Side-chain swaps in an antibody Fv against TsaE

Target sequence: MQKKNKENGIEFFVESEKDTELIARRLAKIVQKKDIVALSGDLGVGKTVFARAFINALPGALEEVLSPSFPILQIYERAKVEVYHFDFFRLEKPEDAFELGIEEAFGCAISLIEWPERLDFFLPKKSLEIEISFLGGVTERVIKMSGSKVWSKRIRNI

Starting Fv: VH: EVQLVESGGGLVQPGGSLRLSCAASGFTVSYLEMHWVRQAPGKGLEWVASIYPLVSDTYYADSVKGRFTISADTSKNTAYLQMNSLRAEDTAVYYCARDLPTPIYQRDTTLEYWGQGTLVTVSS VL: DIQMTQSPSSLSASVGDRVTITCRASQSIDDYLAWYQQKPGKAPKLLIYSTSTLVSGVPSRFSGSRSGTDFTLTISSLQPEDFATYYCQQEDDETDTLTFGQGTKVEIK

The predicted pose of the binder on its target:
Amino acid sequence: MQKKNKENGIEFFVESEKDTELIARRLAKIVQKKDIVALSGDLGVGKTVFARAFINALPGALEEVLSPSFPILQIYERAKVEVYHFDFFRLEKPEDAFELGIEEAFGCAISLIEWPERLDFFLPKKSLEIEISFLGGVTERVIKMSGSKVWSKRIRNI
Amino acid sequence: EVQLVESGGGLVQPGGSLRLSCAASGFTVSYLEMHWVRQAPGKGLEWVASIYPLVSDTYYADSVKGRFTISADTSKNTAYLQMNSLRAEDTAVYYCARDLPTPIYQRDTTLEYWGQGTLVTVSS
Amino acid sequence: DIQMTQSPSSLSASVGDRVTITCRASQSIDDYLAWYQQKPGKAPKLLIYSTSTLVSGVPSRFSGSRSGTDFTLTISSLQPEDFATYYCQQEDDETDTLTFGQGTKVEIK
């Protein structure tokens, strides 16, 4: 696994699901209530692997974590915070997210959002943006993390 | 068409209070960042306060913290600036402005639409 | 806080001149810098965002660029309607505050 620091983020060059899980667990150690993590990438790239490791790294009982593609939202109670896990693949209009509790999530919980592009303008600019992409080889990925200056400082040592 | 119309300006004594309104049309106030920017006579632009109702965030310039409160009322599609403990240095034209909505991966906070401004004069 | 220092504070130029205005950040910032034009008695008008992206409807004689912490607004051929005061603006996303430069008044000879 190789790490490259950028002005407003980090790139990881990973070789396996184990590397993806490690990065997700490291991120989970620094997140706070009201943080928004936007997770993008094509089907099968590793978003669910990341999400499962992220959620289970927060203190609490182990959970079976799947992308909530059909129900759109799954809430996980952690010891000190809730995680709202959204999958907006099936979201028809960005405005429909408000009926699913997006305001409650942004105000009170940690939000983990798959397919954040479906929110269009409603994805807050202060979100941490994570893109997982294929890197030529069979198991290799690039994980890009980018955000505000505040996020860049917070993620520098992941 | 996006429009912003400020109202509520006027003459007020030091220590007094005033509430400014910014009536919006062409978009929903609660979904976008709204800002107040002031300009004292003959001076440059000074940011005052911001609200982002979607994430329940408000921000204030140090010069107004504890004295001014920004808020929004979705049912009236209006943003407000409650100004208390007014001082002579608060004399300015007050503009409300709306953020330029940008796609994912662009993090500009820029003020695309501006109202006409409303004058606040704090004088004994 | 990040401070933005504009130079010059004022300038006089003739129609057709190339005009440059510089805005210097007190520390390294991202490319999220905007330029505004303000005419007397009017609200500011956004010209450029993200350092170099022209707002729709703004004449192509306006352009923006960056070199390190120095950001430049250029008017390639000054027109009479370009008489105005120009401001740069950025956001300090550590404090969530907006900061404007002091302004540059452009006067037509």

The target is the alphaproteobacterial tRNA threonylcarbamoyladenosine biosynthesis protein TsaE. The starting Fv covers F98 and F106 on its helical surface and the loop from F121 to K125, reaching out to K34, E129, K149 and K153. Binder residues carry H: or L: for the heavy or light chain, and target residues have no prefix. Numbering is sequential along each chain rather than by an antibody scheme.

Nobody has measured binding here; every structure and outcome comes from a prediction model. Each mutant is compared with the baseline, the best design up to that point.

1. Q: In CDR-H3, H:I104 rests against P116 and L123. If the binder carried H:I104->A, would its predicted binding get stronger?

A: Yes, it would, and this mutant becomes the baseline. Alanine keeps L123 but gives up P116, while neighboring H:Y105 eases away from E129. The contacts alone do not explain the gain, though the branched isoleucine may have crowded the loop.

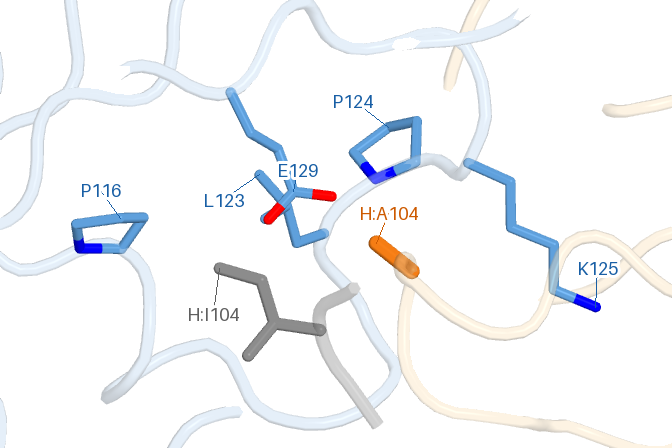
H:I104->A near P116, L123 and E129, with the old side chain gray, the new one orange and target residues blue. The close-ups each come from a single predicted structure, whose polar contacts are dashed; the text counts only contacts that most of the models share.

2. Q: H:Y105 now only grazes E129. Does H:Y105->F strengthen the binder's modelled hold on the target?

A: Yes, the predicted hold strengthens, and the swap joins the baseline. Phenylalanine settles against A38, P116, L123 and E129. H:A104 gains contact and a backbone hydrogen bond with D120, although H:T102 loses its bond to K125. Without a hydroxyl that needs water or a partner, the ring probably enters this largely nonpolar patch more easily.

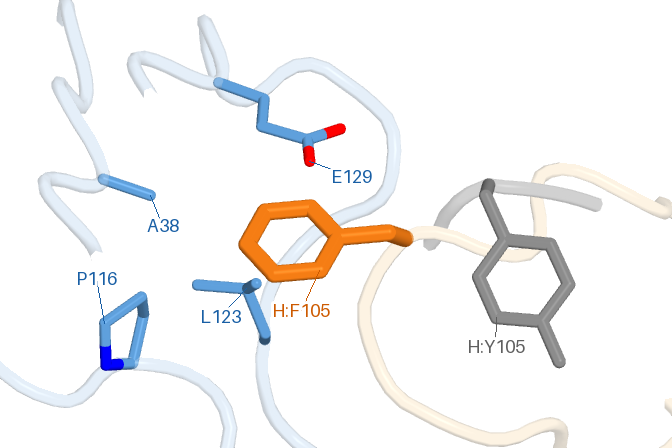
H:Y105->F with A38, P116, L123 and E129.

3. Q: In CDR-H2, H:L54 lies against F98, I102, E103 and F106. Does H:L54->S make the binder bind better in the model?

A: No, it is predicted to bind far worse, so leucine stays. The model cannot place this mutant reliably. Small, polar serine is presumably a poor cover for the hydrophobic surface that leucine buries.

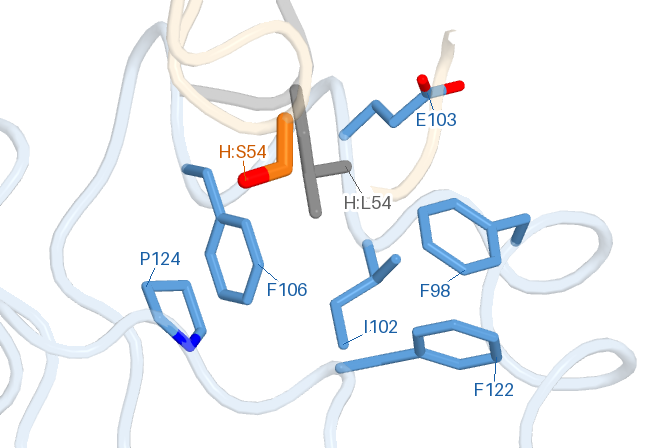
H:L54->S with F98, I102, E103 and F106.

4. Q: H:F105 contacts A38, P116, L123 and E129. What is the predicted binding verdict on H:F105->L?

A: Unfavorable: computed binding is weaker, and phenylalanine stays. Leucine retains only E129, and H:A104 loses its hold on D120. Hydrophobicity alone seems insufficient; the ring's reach and flat shape probably matter too.

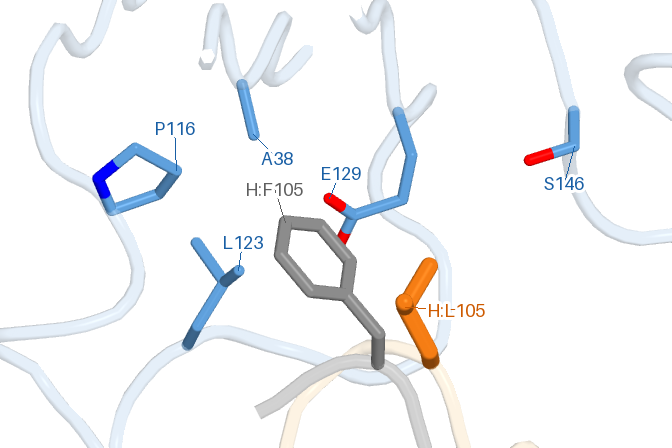
H:F105->L with A38, P116, L123 and E129.

5. Q: In CDR-L3, L:D93 touches S148 and K149 and hydrogen-bonds to the K149 backbone. Does L:D93->W improve modelled complementarity at the interface?

A: No, predicted binding worsens sharply, and the swap is dropped. Tryptophan touches N8, S148 and K149 but lacks that hydrogen bond. Despite new contacts elsewhere, K34 loses its bonds to the H:V55 and H:S56 backbones and its salt bridge with H:D57. The bulky ring may shift the whole Fv.

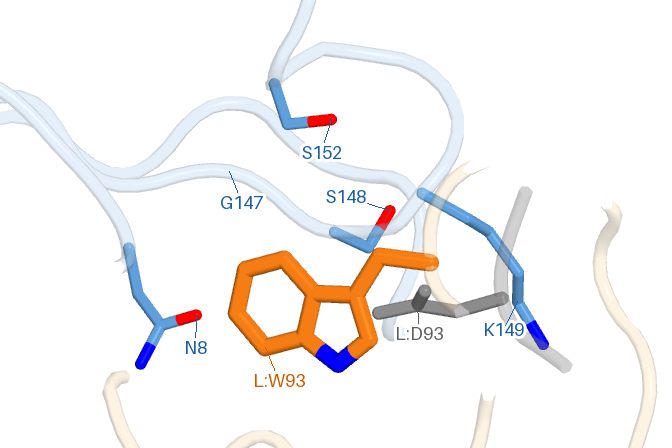
H:-chain partner aside, the light-chain swap L:D93->W is shown with N8, S148 and K149.

6. Q: In CDR-H2, H:Y52 sits against P124. Is H:Y52->F predicted to improve binding, or is it a liability?

A: It is a liability in the model, so tyrosine stays. The ring still meets P124, but the H:S56 backbone bond to K34 disappears. The hydroxyl may help shape CDR-H2, though the contacts show no direct role for it.

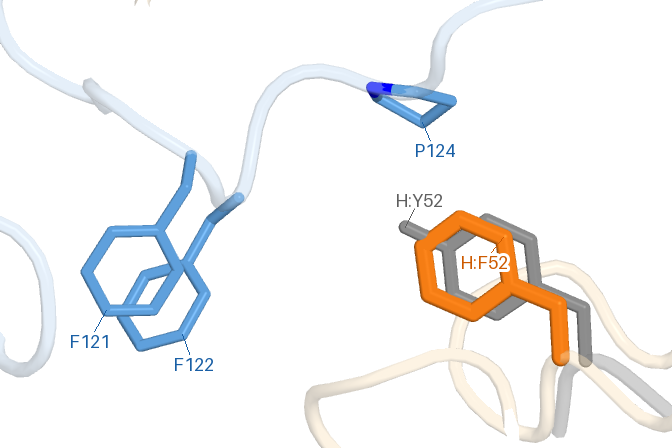
H:Y52->F with F121, F122 and P124.

7. Q: In CDR-H1, H:L32 just brushes F121. If the binder carried H:L32->Y, would its predicted binding get stronger?

A: No, it would weaken greatly, and leucine is kept. Tyrosine makes fuller contact with F121, but the H:V55 and H:S56 backbones both release K34. The larger ring plausibly gains its local contact by displacing the neighboring loop.

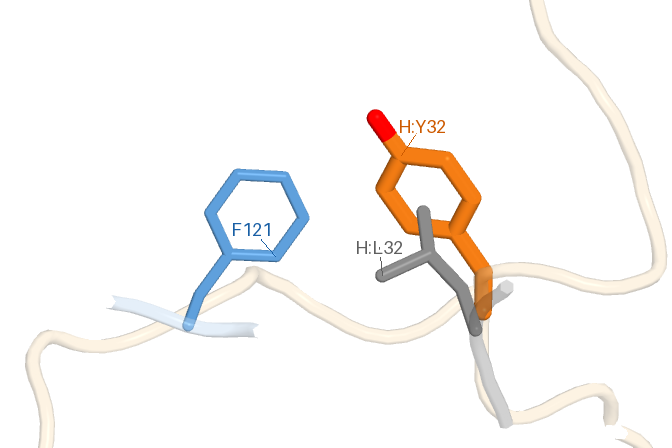
H:L32->Y beside F121.

8. Q: H:P101 in CDR-H3 leans on F121, and L:D30 in CDR-L1 hydrogen-bonds to N8. Do H:P101->D and L:D30->T together strengthen the modelled hold?

A: No, predicted binding gets much weaker, and neither is kept. No trustworthy pose emerges. Trading a rigid proline for a charge beside an aromatic ring could be costly, but the two swaps cannot be judged separately.

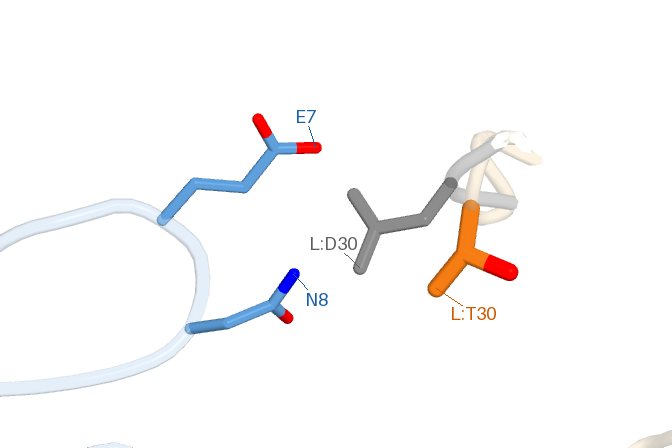
L:D30->T near E7 and N8, with the mutant overlaid on the earlier design's pose.

9. Q: In CDR-H3, H:P103 makes only glancing contact with D120. Does H:P103->Y make the binder bind better in the model?

A: No, it is predicted to bind far worse, so proline remains. Tyrosine contacts and hydrogen-bonds to D120, and H:R107 gains a bond to the K125 backbone. However, H:A104 loses D120 and H:S56 loses K34. Proline probably holds the loop in a shape that suits its neighbors.

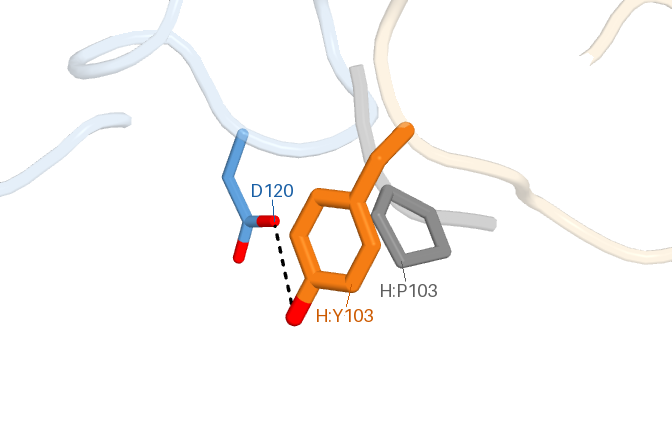
H:P103->Y beside D120.

10. Q: H:Y31 in CDR-H1 lies against F98 and F122, while H:F105 covers A38, P116, L123 and E129. What is the predicted verdict on H:Y31->R with H:F105->Y?

A: Unfavorable: modelled binding is weaker, and the pair is dropped. Arginine keeps both phenylalanines, but H:Y105 merely skims E129. The H:Y52 contact with P124 goes, as do backbone bonds to K34 and D120. The restored hydroxyl is the likelier cause, since this reverses mutant 2, though arginine may contribute.

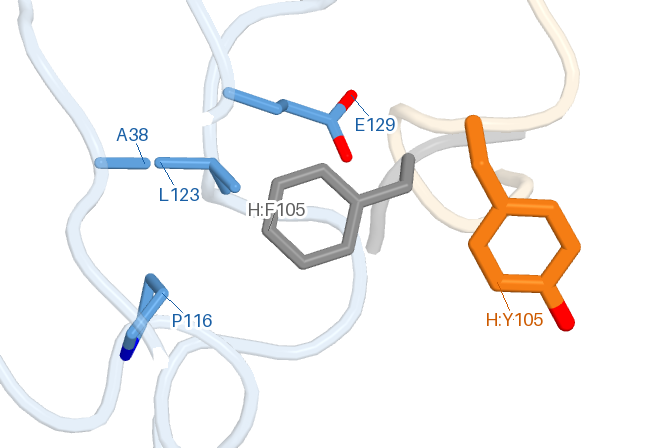
H:F105->Y with A38, P116, L123 and E129.

11. Q: H:Y31 touches F98 and F122, and H:D108 in CDR-H3 bonds to K125 through its backbone. Do H:Y31->N and H:D108->N improve modelled complementarity?

A: No, predicted binding worsens markedly, and neither carries forward. Both positions keep their partners, yet H:V55 and H:S56 lose their bonds to K34. A smaller cover for the phenylalanines or a lost negative charge near K125 might be responsible.

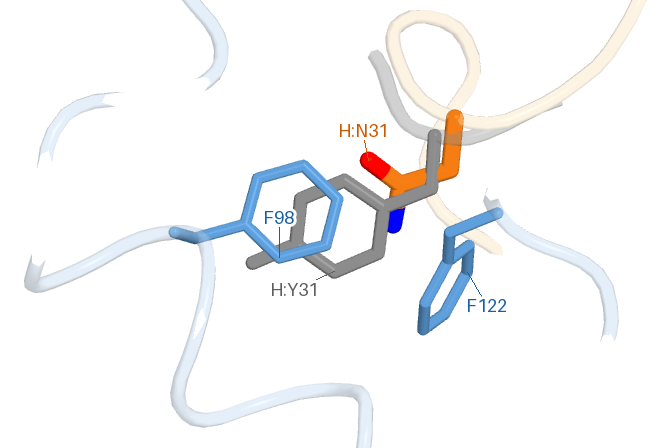
H:Y31->N with F98 and F122.

12. Q: The H:S56 backbone in CDR-H2 bonds to K34, and H:R107 in CDR-H3 rests on G147. Are H:S56->Q and H:R107->T predicted to improve binding, or are they a liability?

A: Together they are a predicted liability, and the baseline stands. Glutamine keeps the K34 bond and reaches the target's G107, while threonine meets S148. H:A104, however, loses both D120 and L123. CDR-H3 seems to be unseated, though either swap could be the cause.

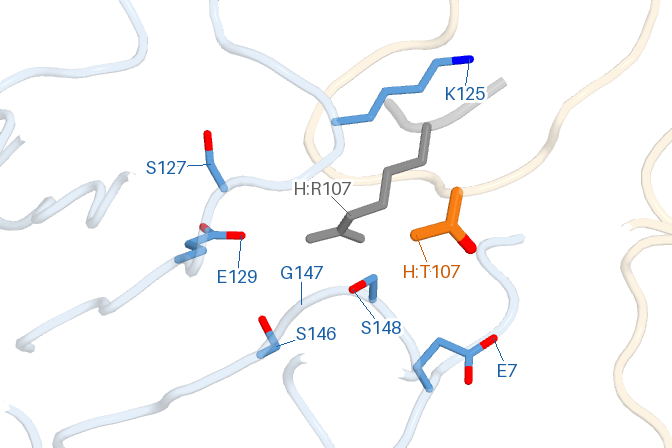
H:R107->T with K125, E129, G147 and S148.

13. Q: In CDR-H1, H:Y31 contacts F98 and F122, and H:E33 is only just in reach of K125. If the binder carried H:Y31->R and H:E33->L, would its predicted binding get stronger?

A: Yes, it would, and both enter the baseline. Arginine retains F98 and F122, while leucine has no lasting target contact. Arginine's long chain and flat, charged tip can suit aromatic rings, and leucine may spare the cost of burying a glutamate. Neither swap is tested alone, so the credit belongs to the pair.

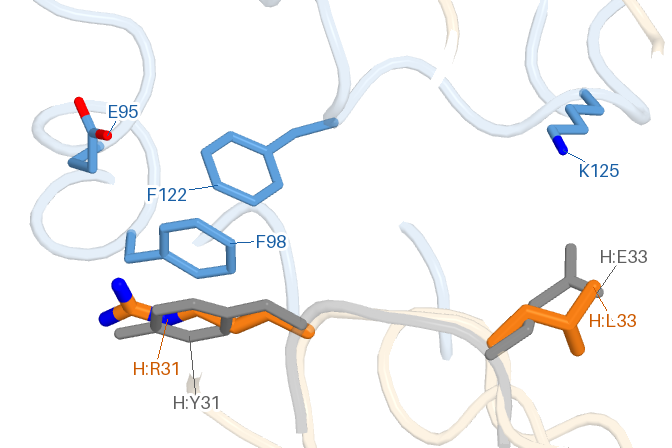
H:Y31->R and H:E33->L with E95, F98, F122 and K125.

14. Q: H:P103 now rests against F121, and L:Q27 in CDR-L1 grazes K149. Do H:P103->W and L:Q27->Y strengthen the modelled hold?

A: No, predicted binding gets weaker, and both are dropped. Tryptophan reaches P116, E117 and L123, while tyrosine finds no stable partner. H:T102 bonds to K125 again, but H:F105 loses P116 and L:D93 loses S148. Tryptophan may compete with H:F105 for space, although the light-chain swap could also matter.

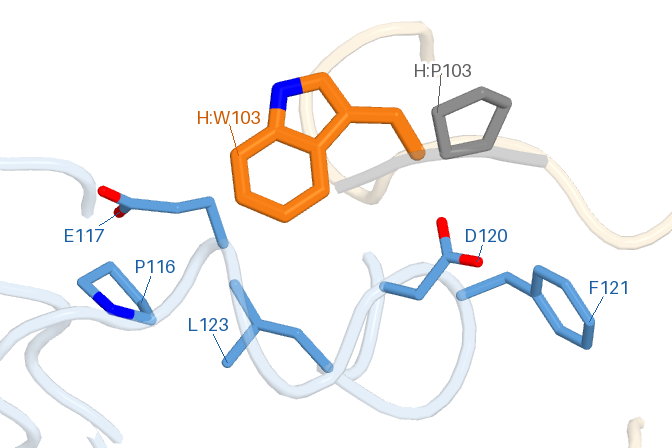
H:P103->W with P116, E117, F121 and L123.

15. Q: In CDR-H3, H:T109 lightly touches K125. Does H:T109->N make the binder bind better in the model?

A: No, it is predicted to bind worse, so threonine stays. Asparagine touches K125 just as lightly, and the contacts leave the decline unexplained. Threonine's branched side chain may support the loop's shape.

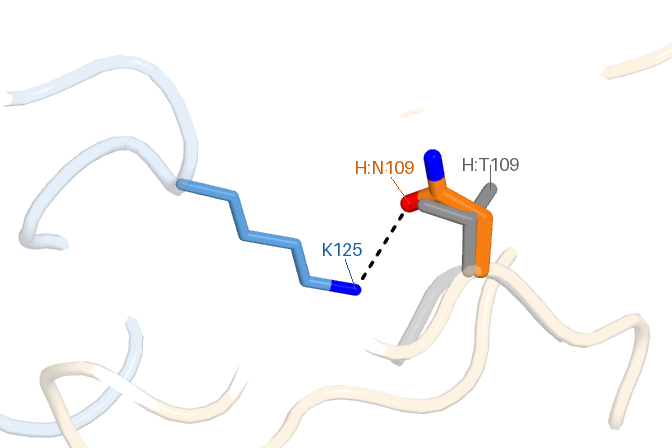
H:T109->N beside K125.

16. Q: L:D30 hydrogen-bonds to N8. What is the predicted binding verdict on L:D30->E?

A: Indifferent: predicted binding hardly changes, and the baseline keeps aspartate. Glutamate preserves the N8 bond. The L:S28 backbone gains a bond to K149, while H:Y52 loses P124. This edge of the site apparently accepts either acidic side chain.

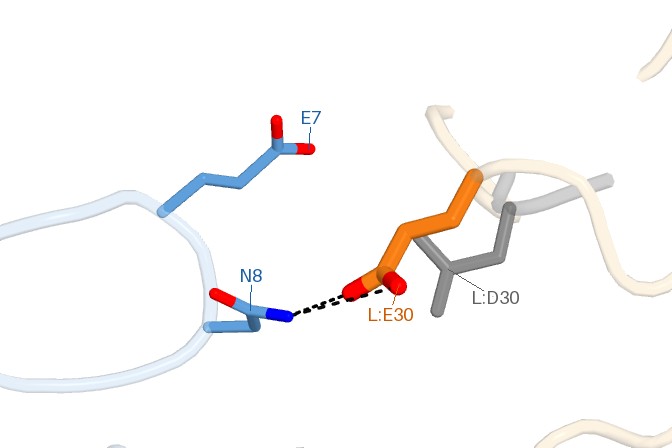
L:D30->E with E7 and N8.

17. Q: H:T102 in CDR-H3 skims D120, F121 and K125, while L:E91 in CDR-L3 has no persistent target contact. Do H:T102->L and L:E91->Y improve modelled complementarity?

A: Yes, predicted binding improves, and both are kept. Leucine only brushes D120 and F121, and tyrosine makes no steady target contact. H:R107 gains S148 and H:T109 hydrogen-bonds to K125, while L:D93 lets go of K149. The benefit may come indirectly from how the loops sit together, and it cannot be assigned to either swap.

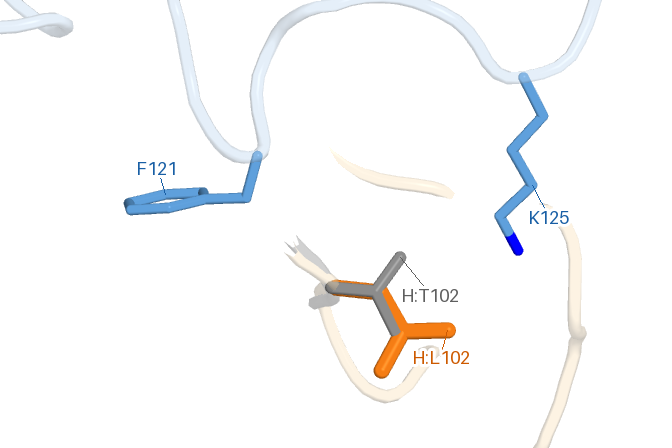
H:T102->L with F121 and K125.

The best design overall is mutant 17, predicted to bind far better than the start. It carries H:Y31->R, H:E33->L, H:T102->L, H:I104->A, H:Y105->F and L:E91->Y, and its interface is modelled with confidence.

Final Fv: VH: EVQLVESGGGLVQPGGSLRLSCAASGFTVSRLLMHWVRQAPGKGLEWVASIYPLVSDTYYADSVKGRFTISADTSKNTAYLQMNSLRAEDTAVYYCARDLPLPAFQRDTTLEYWGQGTLVTVSS VL: DIQMTQSPSSLSASVGDRVTITCRASQSIDDYLAWYQQKPGKAPKLLIYSTSTLVSGVPSRFSGSRSGTDFTLTISSLQPEDFATYYCQQYDDETDTLTFGQGTKVEIK

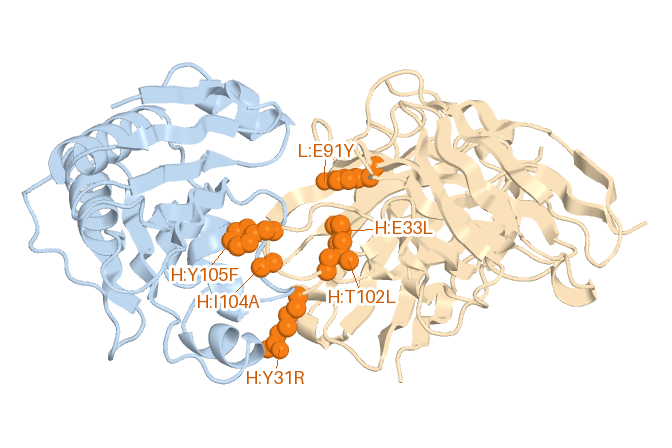
The whole final complex, with the target pale blue, the binder pale orange and side chains that differ from the start as orange spheres.

The predictions favor well-fitted nonpolar contact at two patches: leucine at H:54 against F98 and F106, and phenylalanine at H:105 against A38, P116 and L123. Small H:A104 lies alongside, its backbone bonded to D120. The best design also keeps H:Y52 on P124 and H:P101 on F121, and covers F98 and F122 with H:R31, an arginine favored in combination with H:L33. H:L102 and L:Y91 are likewise supported only as a pair.

Around these patches, the favored design meets the target's lysines with acids and hydrogen bonds. H:D57 pairs with K34 and K126, H:D99 with K125, and L:E94 with K153. The H:V55 and H:S56 backbones hold K34, while H:D108 and H:T109 bond to K125.

The predictions argue against serine at H:54, leucine or tyrosine at H:105, phenylalanine at H:52, asparagine at H:109, and large aromatics at H:32, H:103 or L:93. Several mutants gain a local contact yet lose bonds to K34 or D120 and fare worse, so a new contact is best judged by what it does to the rest of the interface.